# Antibody loops against a DUF551 domain

The target was a DUF551 domain-containing protein from the Patescibacteria group.

Target sequence: MIVPKINDWVAYRDRSDGPGKVVAVDKKKEMFTADFLTEPDYENPSVGSPERSGWLSFSEIEYIISEPKKIAELEKEYSNST

Starting antibody Fv: VH: QVQLQESGPGLVKPSETLSLTCTVSGGSISSASFKGGWIRQPPGKGLEWIGSIRVFLIPKYNPSLKSRVTISVDTSKNQFSLKMNSMTAADTAVYYCARYGLRTYDGGGISRGAAIDYWGQGTLVTVSS VL: QSALTQPPSVSGAPGQRVAISCTGSSANIGAGYDVHWYQQLPRTAPKLLIYGNSKRPSGVPDRFSGSQSGTSASLVITGLQPEDEADYFCQSYDSSLRADVFGTGTKVTVL

A model of the two together, with the target as the first chain:
């Protein structure tokens, strides 16, 4: 079972959402929240990327993005959108 | 405005590999918020999802096609591509590339799935000996 | 067996109401995934008609409406017009297939 850390970038299973940056972790409940970079909603731009999730299960984490170049690009995109 | 254009051969021999490219204009595919897809439609029949891709994530595939499909991205050309091995007559179809957008969320802030808001014009691929 | 089933055809006279069902399961529509609808005019690419079960993108007339209940969805066309003669497809996500799924498609004929 993958245990995320705050500031990890996760791919989340069974969703079409983009990668999520972990903002809070509850190890006791095995749950986390993240800000997801997801496809824009141009009819409702205020609900576009990034979007803060509710509490999500660790068991649905597909993988953690670990490549330093990908993380650097994600951090740049995240800081530009927040 | 985003535009998508498929390119590739219109005729493929049985057992050969199909290779198609989607060129995106009017928007960058390098963003983590970009999601592209491939859909096909046999003549006179319905739509079949082939797969989807985001540049930072592993592609998703239709389970019935997964063993012979590869979707990839080339950010330097603003393109994403489809390869489909071992083509047969049953693979004759119009192939569309697509961009996802427009979605809603559940009460927990989890996306309930995005629609395809931009479709390419489609390219007919015929598999014939 | 398709994950989303639609009637093969429906028909109506100009000005009438037609409804198209999209029957899914607990793995897709019943799991809370949105239903999207596409219109495909003859020899053209599909076009987004309804998203998020019931929302219309800009440029889609209000005579098109969508709804969802349980494991099924419906597209309703009121004030049917000749240009509405097309194929209509629903689409959702299926969690057991882990895939986007399209409905079987419905041809709307205007009499």
């Amino acid at each position: 079972m993958i245990v995320p850390k705050i500031n990890d970038w996760v791919a989340y299973r069974d969703r079409s959402d983009g990668p999520g940056k972990v903002v809070a972790v509850d190890k006791k409940k095995e749950m986390f929240t993240a800000d997801f970079l997801t496809e824009p909603d141009y009819e409702n731009p205020s609900v576009g990327s990034p979007e803060r999730s509710g509490w999500l299960s660790f068991s649905e984490i597909e993988y953690i993005i670990s490549e330093p170049k990908k993380i650097a690009e994600l951090e740049k995109e995240y800081s530009n959108s927040t | 405005q985003v535009q998508l254009q498929e390119s590739g051969p219109g005729l493929v021999k049985p057992s050969e590999t199909l290779s198609l490219t989607c060129t995106v204009s009017g928007g960058s595919i390098s963003s983590a918020s970009f999601k592209g897809g491939w859909i096909r439609q046999p003549p006179g029949k319905g739509l079949e999802w082939i797969g989807s891709i985001r540049v930072f994530l592993i592609p998703k595939y239709n389970p019935s096609l997964k063993s012979r499909v590869t979707i990839s991205v080339d950010t330097s050309k603003n393109q994403f591509s489809l390869k489909m091995n071992s083509m047969t007559a049953a693979d004759t179809a119009v192939y569309y590339c697509a961009r996802y957008g427009l979605r809603t969320y559940d009460g927990g802030g989890i996306s309930r799935g995005a629609a395809i808001d931009y479709w390419g014009q489609g390219t007919l691929v015929t598999v014939s000996s | 067996q398709s994950a989303l089933t639609q009637p093969p055809s429906v028909s109506g006279a100009p000005g009438q109401r037609v409804a198209i069902s999209c029957t899914g399961s607990s793995a897709n529509i019943g799991a809370g995934y949105d239903v999207h609808w596409y219109q495909q005019l003859p020899r053209t690419a599909p076009k987004l008609l309804i998203y998020g079960n019931s929302k219309r993108p800009s440029g889609v007339p209000d005579r098109f409406s969508g709804s969802q209940s349980g494991t099924s969805a419906s597209l309703v066309i009121t004030g049917l017009q000749p240009e509405d003669e097309a194929d209509y497809f629903c689409q959702s996500y299926d969690s057991s297939l882990r895939a986007d799924v399209f409905g079987t498609g419905t041809k709307v004929t205007v009499l």

All structures and outcomes here were computed, and none was measured. Each chain is numbered sequentially, with H: and L: marking the antibody's heavy and light chains and target residues left unprefixed.

## The heavy-chain loops around P19 and E39

The first mutant paired H:L57F in CDR-H2 with H:G113H in CDR-H3, and it ranked worse than the starting design. The leucine had rested against G18, P19, Y63 and I65, while phenylalanine traded Y63 for A11. Histidine added a hydrogen bond to the D14 backbone. The rigid ring may have fitted less well than leucine, though either substitution could have been responsible.

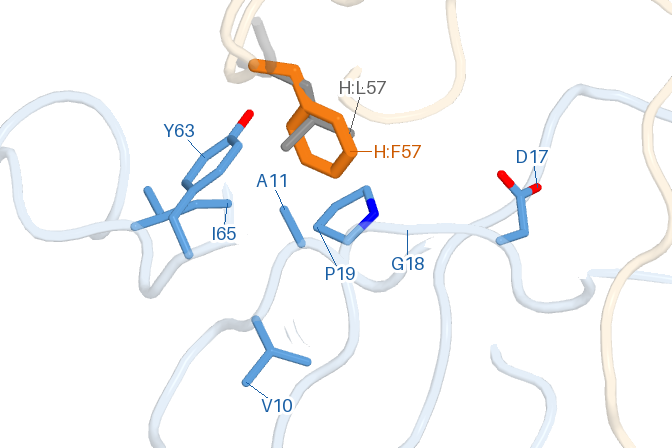
H:L57F near target A11, G18, P19, Y63 and I65, with the old side chain gray, the new one orange and the target's residues blue. These views use one predicted model apiece and draw its polar contacts as dashes; the discussion ignores those that don't recur across predictions.

With H:S33R in CDR-H1 and H:S111Y in CDR-H3, computed binding went up, making this the running best. H:R33 kept the serine's backbone hydrogen bond to E39, lay along L37 and T38, and hydrogen-bonded to S81. H:Y111 replaced a backbone bond to R15 with packing against S16, D17 and E39, plus a hydrogen bond to E39. Both longer side chains plausibly helped by covering more surface while offering donors to an acidic target.

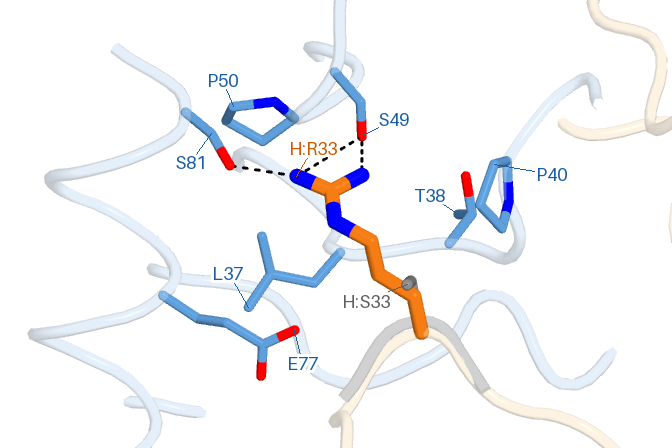
H:S33R beside target L37, T38, P40, S49, E77 and S81.

On that background, H:L102V and H:I110L, both in CDR-H3, left computed binding about level and were not kept. Valine lost the leucine's contact with E43 and only grazed P40 through Y42, while H:L110 settled more firmly against R15. Either the effects cancelled or neither contact mattered much.

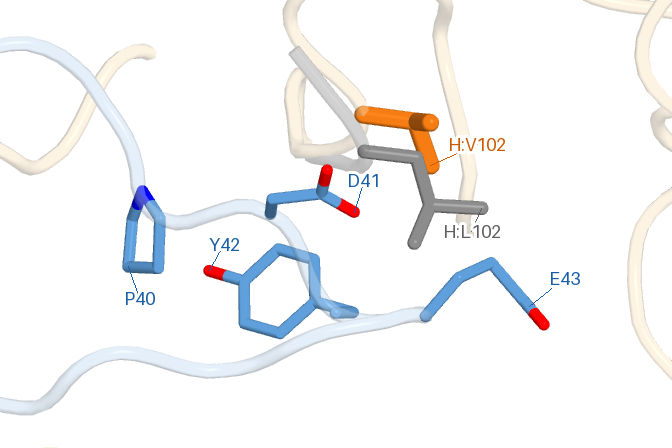
H:L102V near target P40, D41, Y42 and E43.

H:F56Y in CDR-H2 with H:T104V in CDR-H3 was expected to enhance affinity and became the running best. Tyrosine lay against the same helix residues as phenylalanine, K70, E73 and L74, and position H:104 had no stable target contact before or after. Salt bridges appeared from H:R33 to E77 and from H:K35 to D17, while the one from H:K60 to E62 disappeared. A hydroxyl may suit this charged helix face, but the substituted residues' own contacts did not explain the gain.

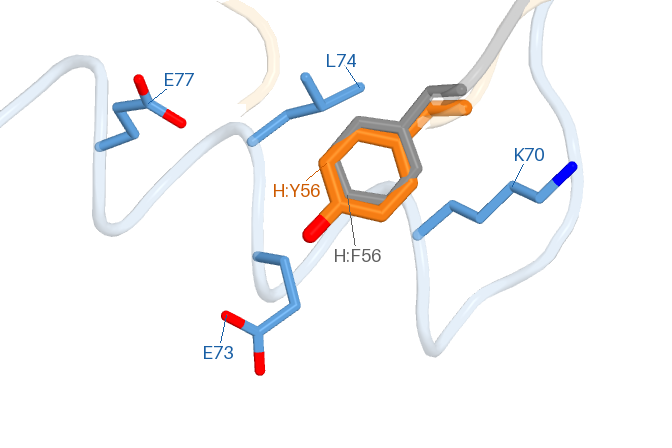
H:F56Y against target K70, E73, L74 and E77.

## CDR-H3 and the target's E39–E43 loop

Computed binding fell sharply with the CDR-H3 pair H:G101W and H:I110E. The glycine had skimmed E39 through Y42, whereas tryptophan pressed against D41 and Y42. H:E110 turned a faint contact with R15 into a salt bridge. Despite these additions, H:R33 lost P40 and H:R99 lost Y42, suggesting that the bulky ring disturbed its neighbors.

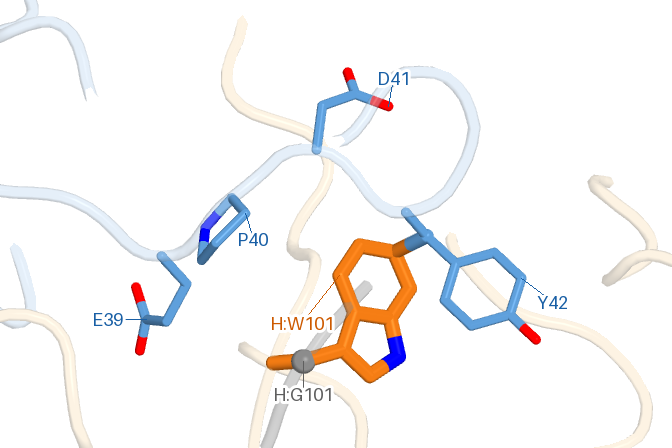
H:G101W beside target E39, P40, D41 and Y42.

The mutant carrying H:S31N in CDR-H1 and H:R99L in CDR-H3 ranked far worse. Asparagine failed to keep the serine's hydrogen bond to E77, and leucine only brushed Y42, where arginine had made firm contact. H:R33 also let go of P40 and S49. Removing a positive charge near an acidic loop may have added to the cost.

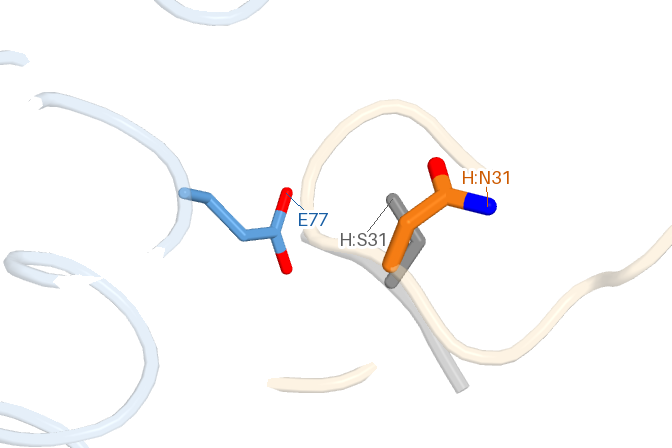
H:S31N next to target E77.

H:R99K and H:G109E, both in CDR-H3, were expected to reduce affinity. Lysine preserved both the charge and the Y42 contact. The glycine had lain loosely by R15, S16 and E51 through G54, but glutamate merely grazed G54 and L56. Extra negative charge or lost loop flexibility could explain the decline, although the lysine was not cleared.

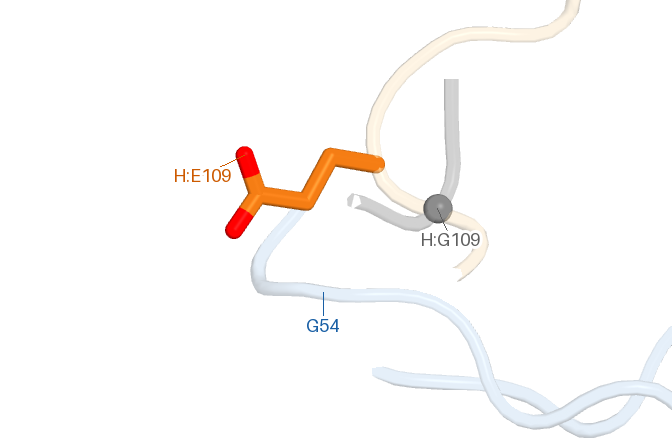
H:G109E near target G54, with the old binder laid onto the new pose.

Combining H:R54H in CDR-H2 with L:S58Y in CDR-L2 made little difference to the ranking, and neither was adopted. Histidine stayed against D17 and G18 without the arginine's salt bridges to D17 and E39, and L:Y58 gave up the serine's hydrogen bonds to E43. The pose shifted, and H:Y56 gained a hydrogen bond to E73. The lost bonds seemed replaceable, at least in this arrangement.

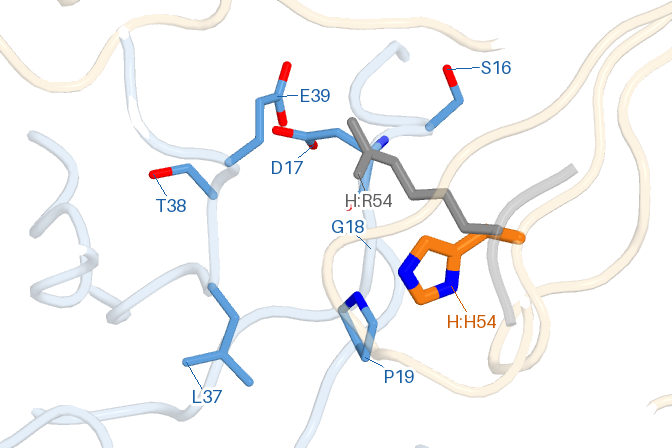
H:R54H among target S16, D17, G18, L37 and E39.

H:G101D in CDR-H3 and L:S95G in CDR-L3 sent computed binding far down. Aspartate put a negative charge close to E39, where glycine had carried none, and L:G95 dropped a marginal contact with D14. Repulsion was a plausible cause, though the earlier tryptophan result hinted that H:101 might simply have little room for a side chain.

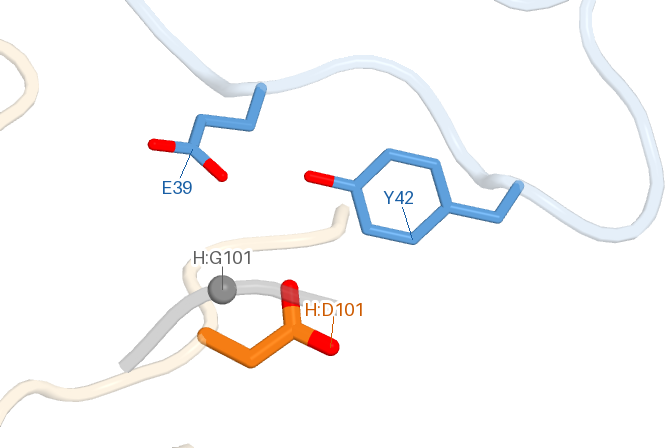
H:G101D near target E39 and Y42.

## CDR-H1 and CDR-H2, from D17 to the terminal helix

A large loss of affinity was predicted for H:A32R in CDR-H1 with L:A31T in CDR-L1. H:A32 had nestled against P19 and L37 while its backbone hydrogen-bonded to E77; arginine retained only side-on contact with E77. L:T31 lost the alanine's backbone bond to R15, and H:R54 lost its salt bridges. The small hydrophobic site at P19 and L37 probably could not accommodate a long, charged residue.

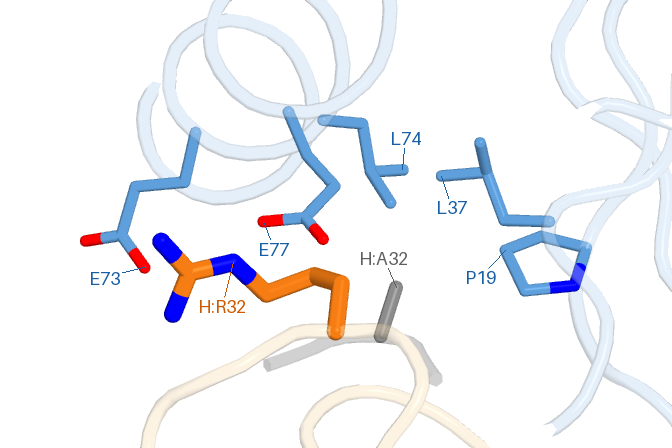
H:A32R among target P19, L37, E73, L74 and E77.

H:R33N in CDR-H1 together with H:Y56K in CDR-H2 ranked far worse. The arginine had spanned L37, T38, P40 and S49 and bonded to E77 and S81, while the tyrosine had covered K70, E73 and L74. The mutant could not be placed reliably on the target, so its new contacts were unknown. Removing both side chains may have left too little to anchor the helix.

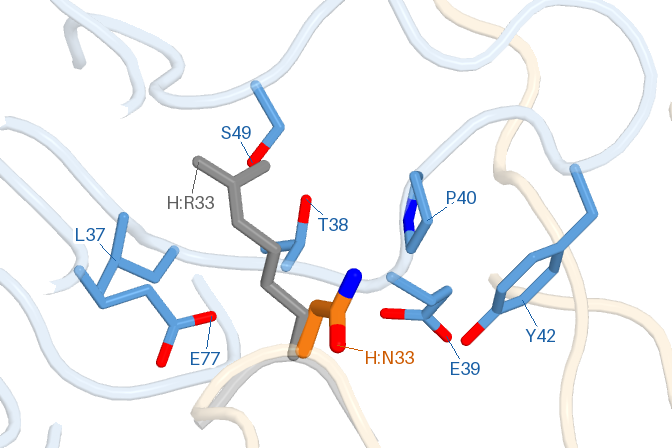
H:R33N near target L37, T38, P40, S49 and E77, with the mutant laid onto the earlier design's pose.

Computed binding dropped steeply for the CDR-H2 pair H:R54Q and H:L57Q. H:Q54 touched G18 but made no salt bridges. H:Q57 left P19, Y63 and I65 and, in a shifted pose, hydrogen-bonded to the backbone of Y12, R15 and G18. Since losing the H:R54 salt bridges had been tolerated once, the loss of leucine's hydrophobic fit was the stronger suspect.

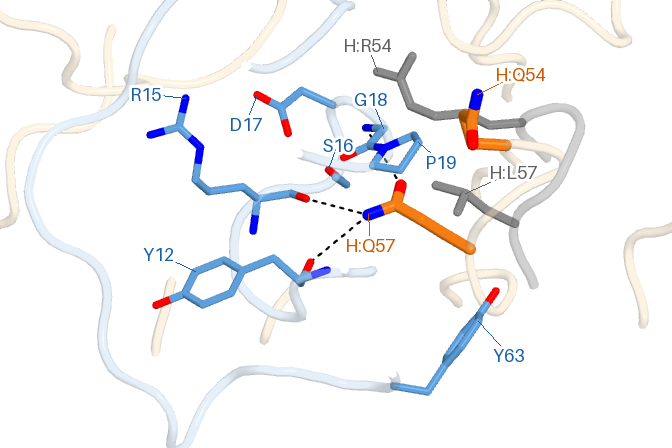
H:L57Q and H:R54Q near target Y12, R15, S16, G18, P19 and Y63.

H:R33N returned, now with H:G101M in CDR-H3, and was expected to reduce affinity greatly. Asparagine lay against E39 in place of the arginine's broad network, and methionine leaned on Y42, which glycine had only skimmed. The pose moved, and H:R54 lost its salt bridges. Asparagine was probably too short to reach across to the helix, but the methionine may have hurt too.

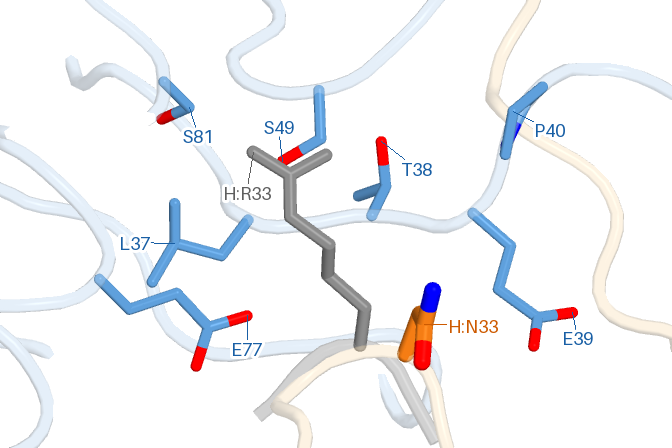
H:R33N among target L37, T38, E39, P40, S49, E77 and S81.

The ranking held roughly steady with H:I58R in CDR-H2 and L:G32Y in CDR-L1, so the running best stayed in place. Arginine reproduced the isoleucine's packing and backbone hydrogen bond with Y63, while L:Y32 lost the glycine's slight touch on R15. A bond made by the main chain may explain why H:58 tolerated such different side chains.

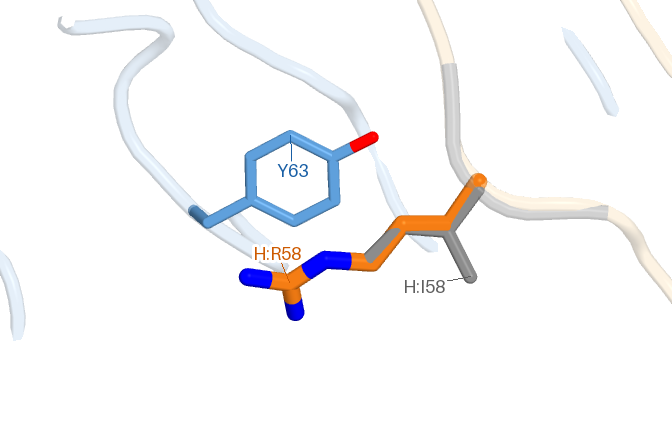
H:I58R alongside target Y63.

## Around E39 and Y42

H:A114R in CDR-H3 with L:P57Y in CDR-L2 ranked far worse. Arginine kept the alanine's contact with E39 and added salt bridges to D17 and E39, while L:Y57 lost the proline's faint contact with E43. H:Y111 lost T38, and L:Y33 lost R15. The new bridges did not explain the drop; crowding near acids already paired with H:R54, or removal of the proline, might have.

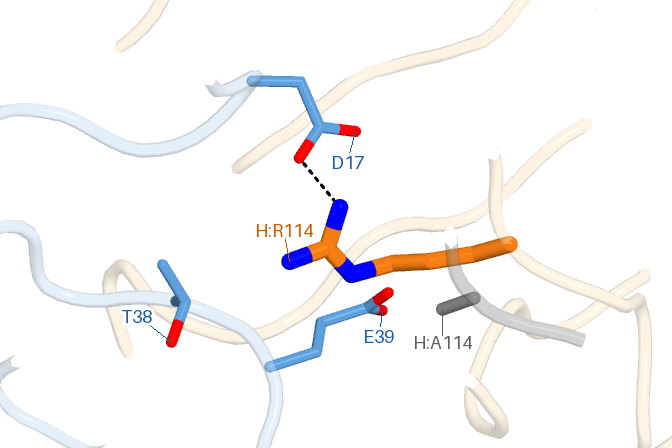
H:A114R beside target D17, T38 and E39.

Pairing H:G101M in CDR-H3 with L:Y33Q in CDR-L1 lowered computed binding greatly. Methionine again reached Y42, and glutamine lost the tyrosine's contact with R15. The pose shifted, taking H:R33 off P40 and S49. Every replacement of H:G101 had now accompanied a large loss, suggesting a need for glycine's size or flexibility, although none was tested alone.

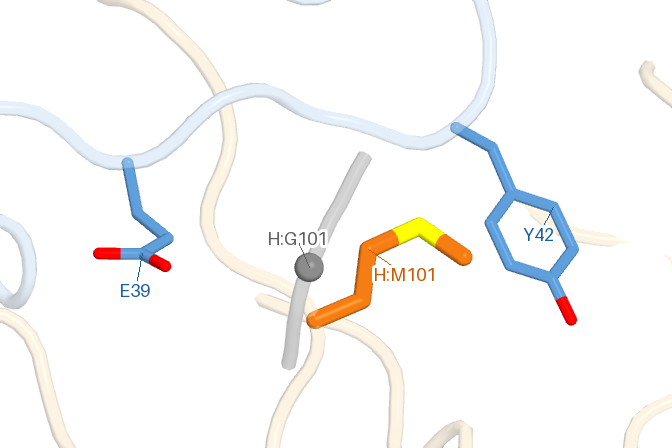
H:G101M near target E39 and Y42.

H:R33S, a reversion in CDR-H1, and H:R54F in CDR-H2 were expected to reduce affinity severely. Serine touched E39 but lacked the arginine's reach to S49, E77 and S81. Phenylalanine covered S16, D17 and G18 without salt bridges, and the pose moved. Stripping both positive charges from this acidic surface was a likely cause.

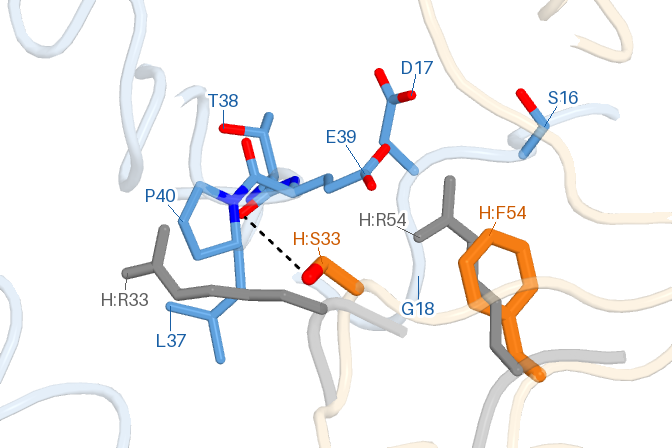
H:R33S and H:R54F near target S16, D17, G18, L37, T38, E39 and P40.

With H:G36W in CDR-H1 and H:L102G in CDR-H3, computed binding went up, and the mutant became the running best. Neither glycine nor tryptophan at H:36 had a stable target contact, and H:G102 gave up the leucine's contact with E43. Yet H:F34 now met P40, and main-chain hydrogen bonds formed between H:R33 and E39 and between H:R103 and Y42. The effect looked indirect: tryptophan may have braced the domain, or glycine may have let CDR-H3 settle closer.

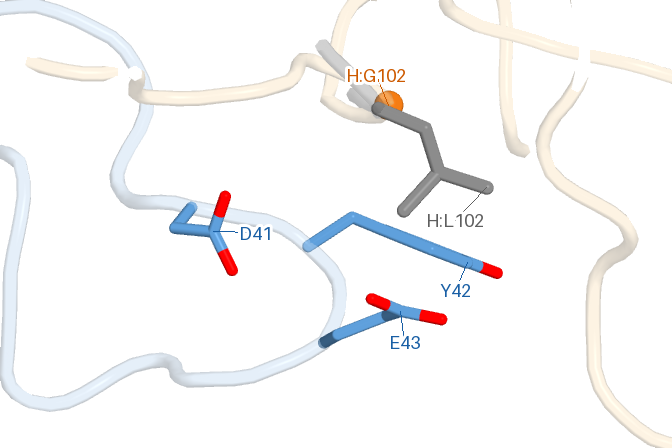
H:L102G beside target D41, Y42 and E43.

## The complete interface

That mutant was the best overall, ranking far better than the start with a confidently predicted interface. It carried H:S33R, H:G36W, H:F56Y, H:L102G, H:T104V and H:S111Y.

Final design: VH: QVQLQESGPGLVKPSETLSLTCTVSGGSISSARFKWGWIRQPPGKGLEWIGSIRVYLIPKYNPSLKSRVTISVDTSKNQFSLKMNSMTAADTAVYYCARYGGRVYDGGGIYRGAAIDYWGQGTLVTVSS VL: QSALTQPPSVSGAPGQRVAISCTGSSANIGAGYDVHWYQQLPRTAPKLLIYGNSKRPSGVPDRFSGSQSGTSASLVITGLQPEDEADYFCQSYDSSLRADVFGTGTKVTVL

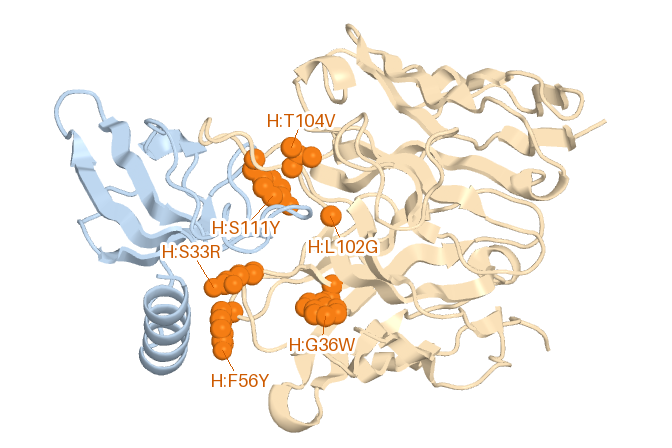
The final complex, with the target pale blue, the binder pale orange and the side chains that differ from the start as orange spheres.

## What this target wants

The predictions favored a heavy-chain grip centered on E39, with a long arginine at H:33 reaching from L37 and T38 to S49 and E77, and a tyrosine at H:111 covering S16 through D17 and hydrogen-bonding to E39. H:R54 supplied a counter-charge, though one mutant tolerated histidine there. H:R103 and H:Y105 held the stretch from E39 to E51 but were never varied.

Toward the helix and the neighboring hydrophobic patch, the models preferred a serine donor at H:31 for E77, a small alanine at H:32 against P19, tyrosine at H:56 over K70, E73 and L74, and leucine at H:57 between P19, Y63 and I65. Beside Y42, they favored glycine at H:101 and H:102, with tryptophan at H:36 away from the target.

The changes to avoid, as predicted, were shortening H:R33, enlarging H:A32, H:G101 or H:A114, making H:57 polar, and adding acids to CDR-H3. Because substitutions always came in pairs, these preferences remained inferences, but new salt bridges repeatedly failed to rescue mutants that had disturbed the existing fit.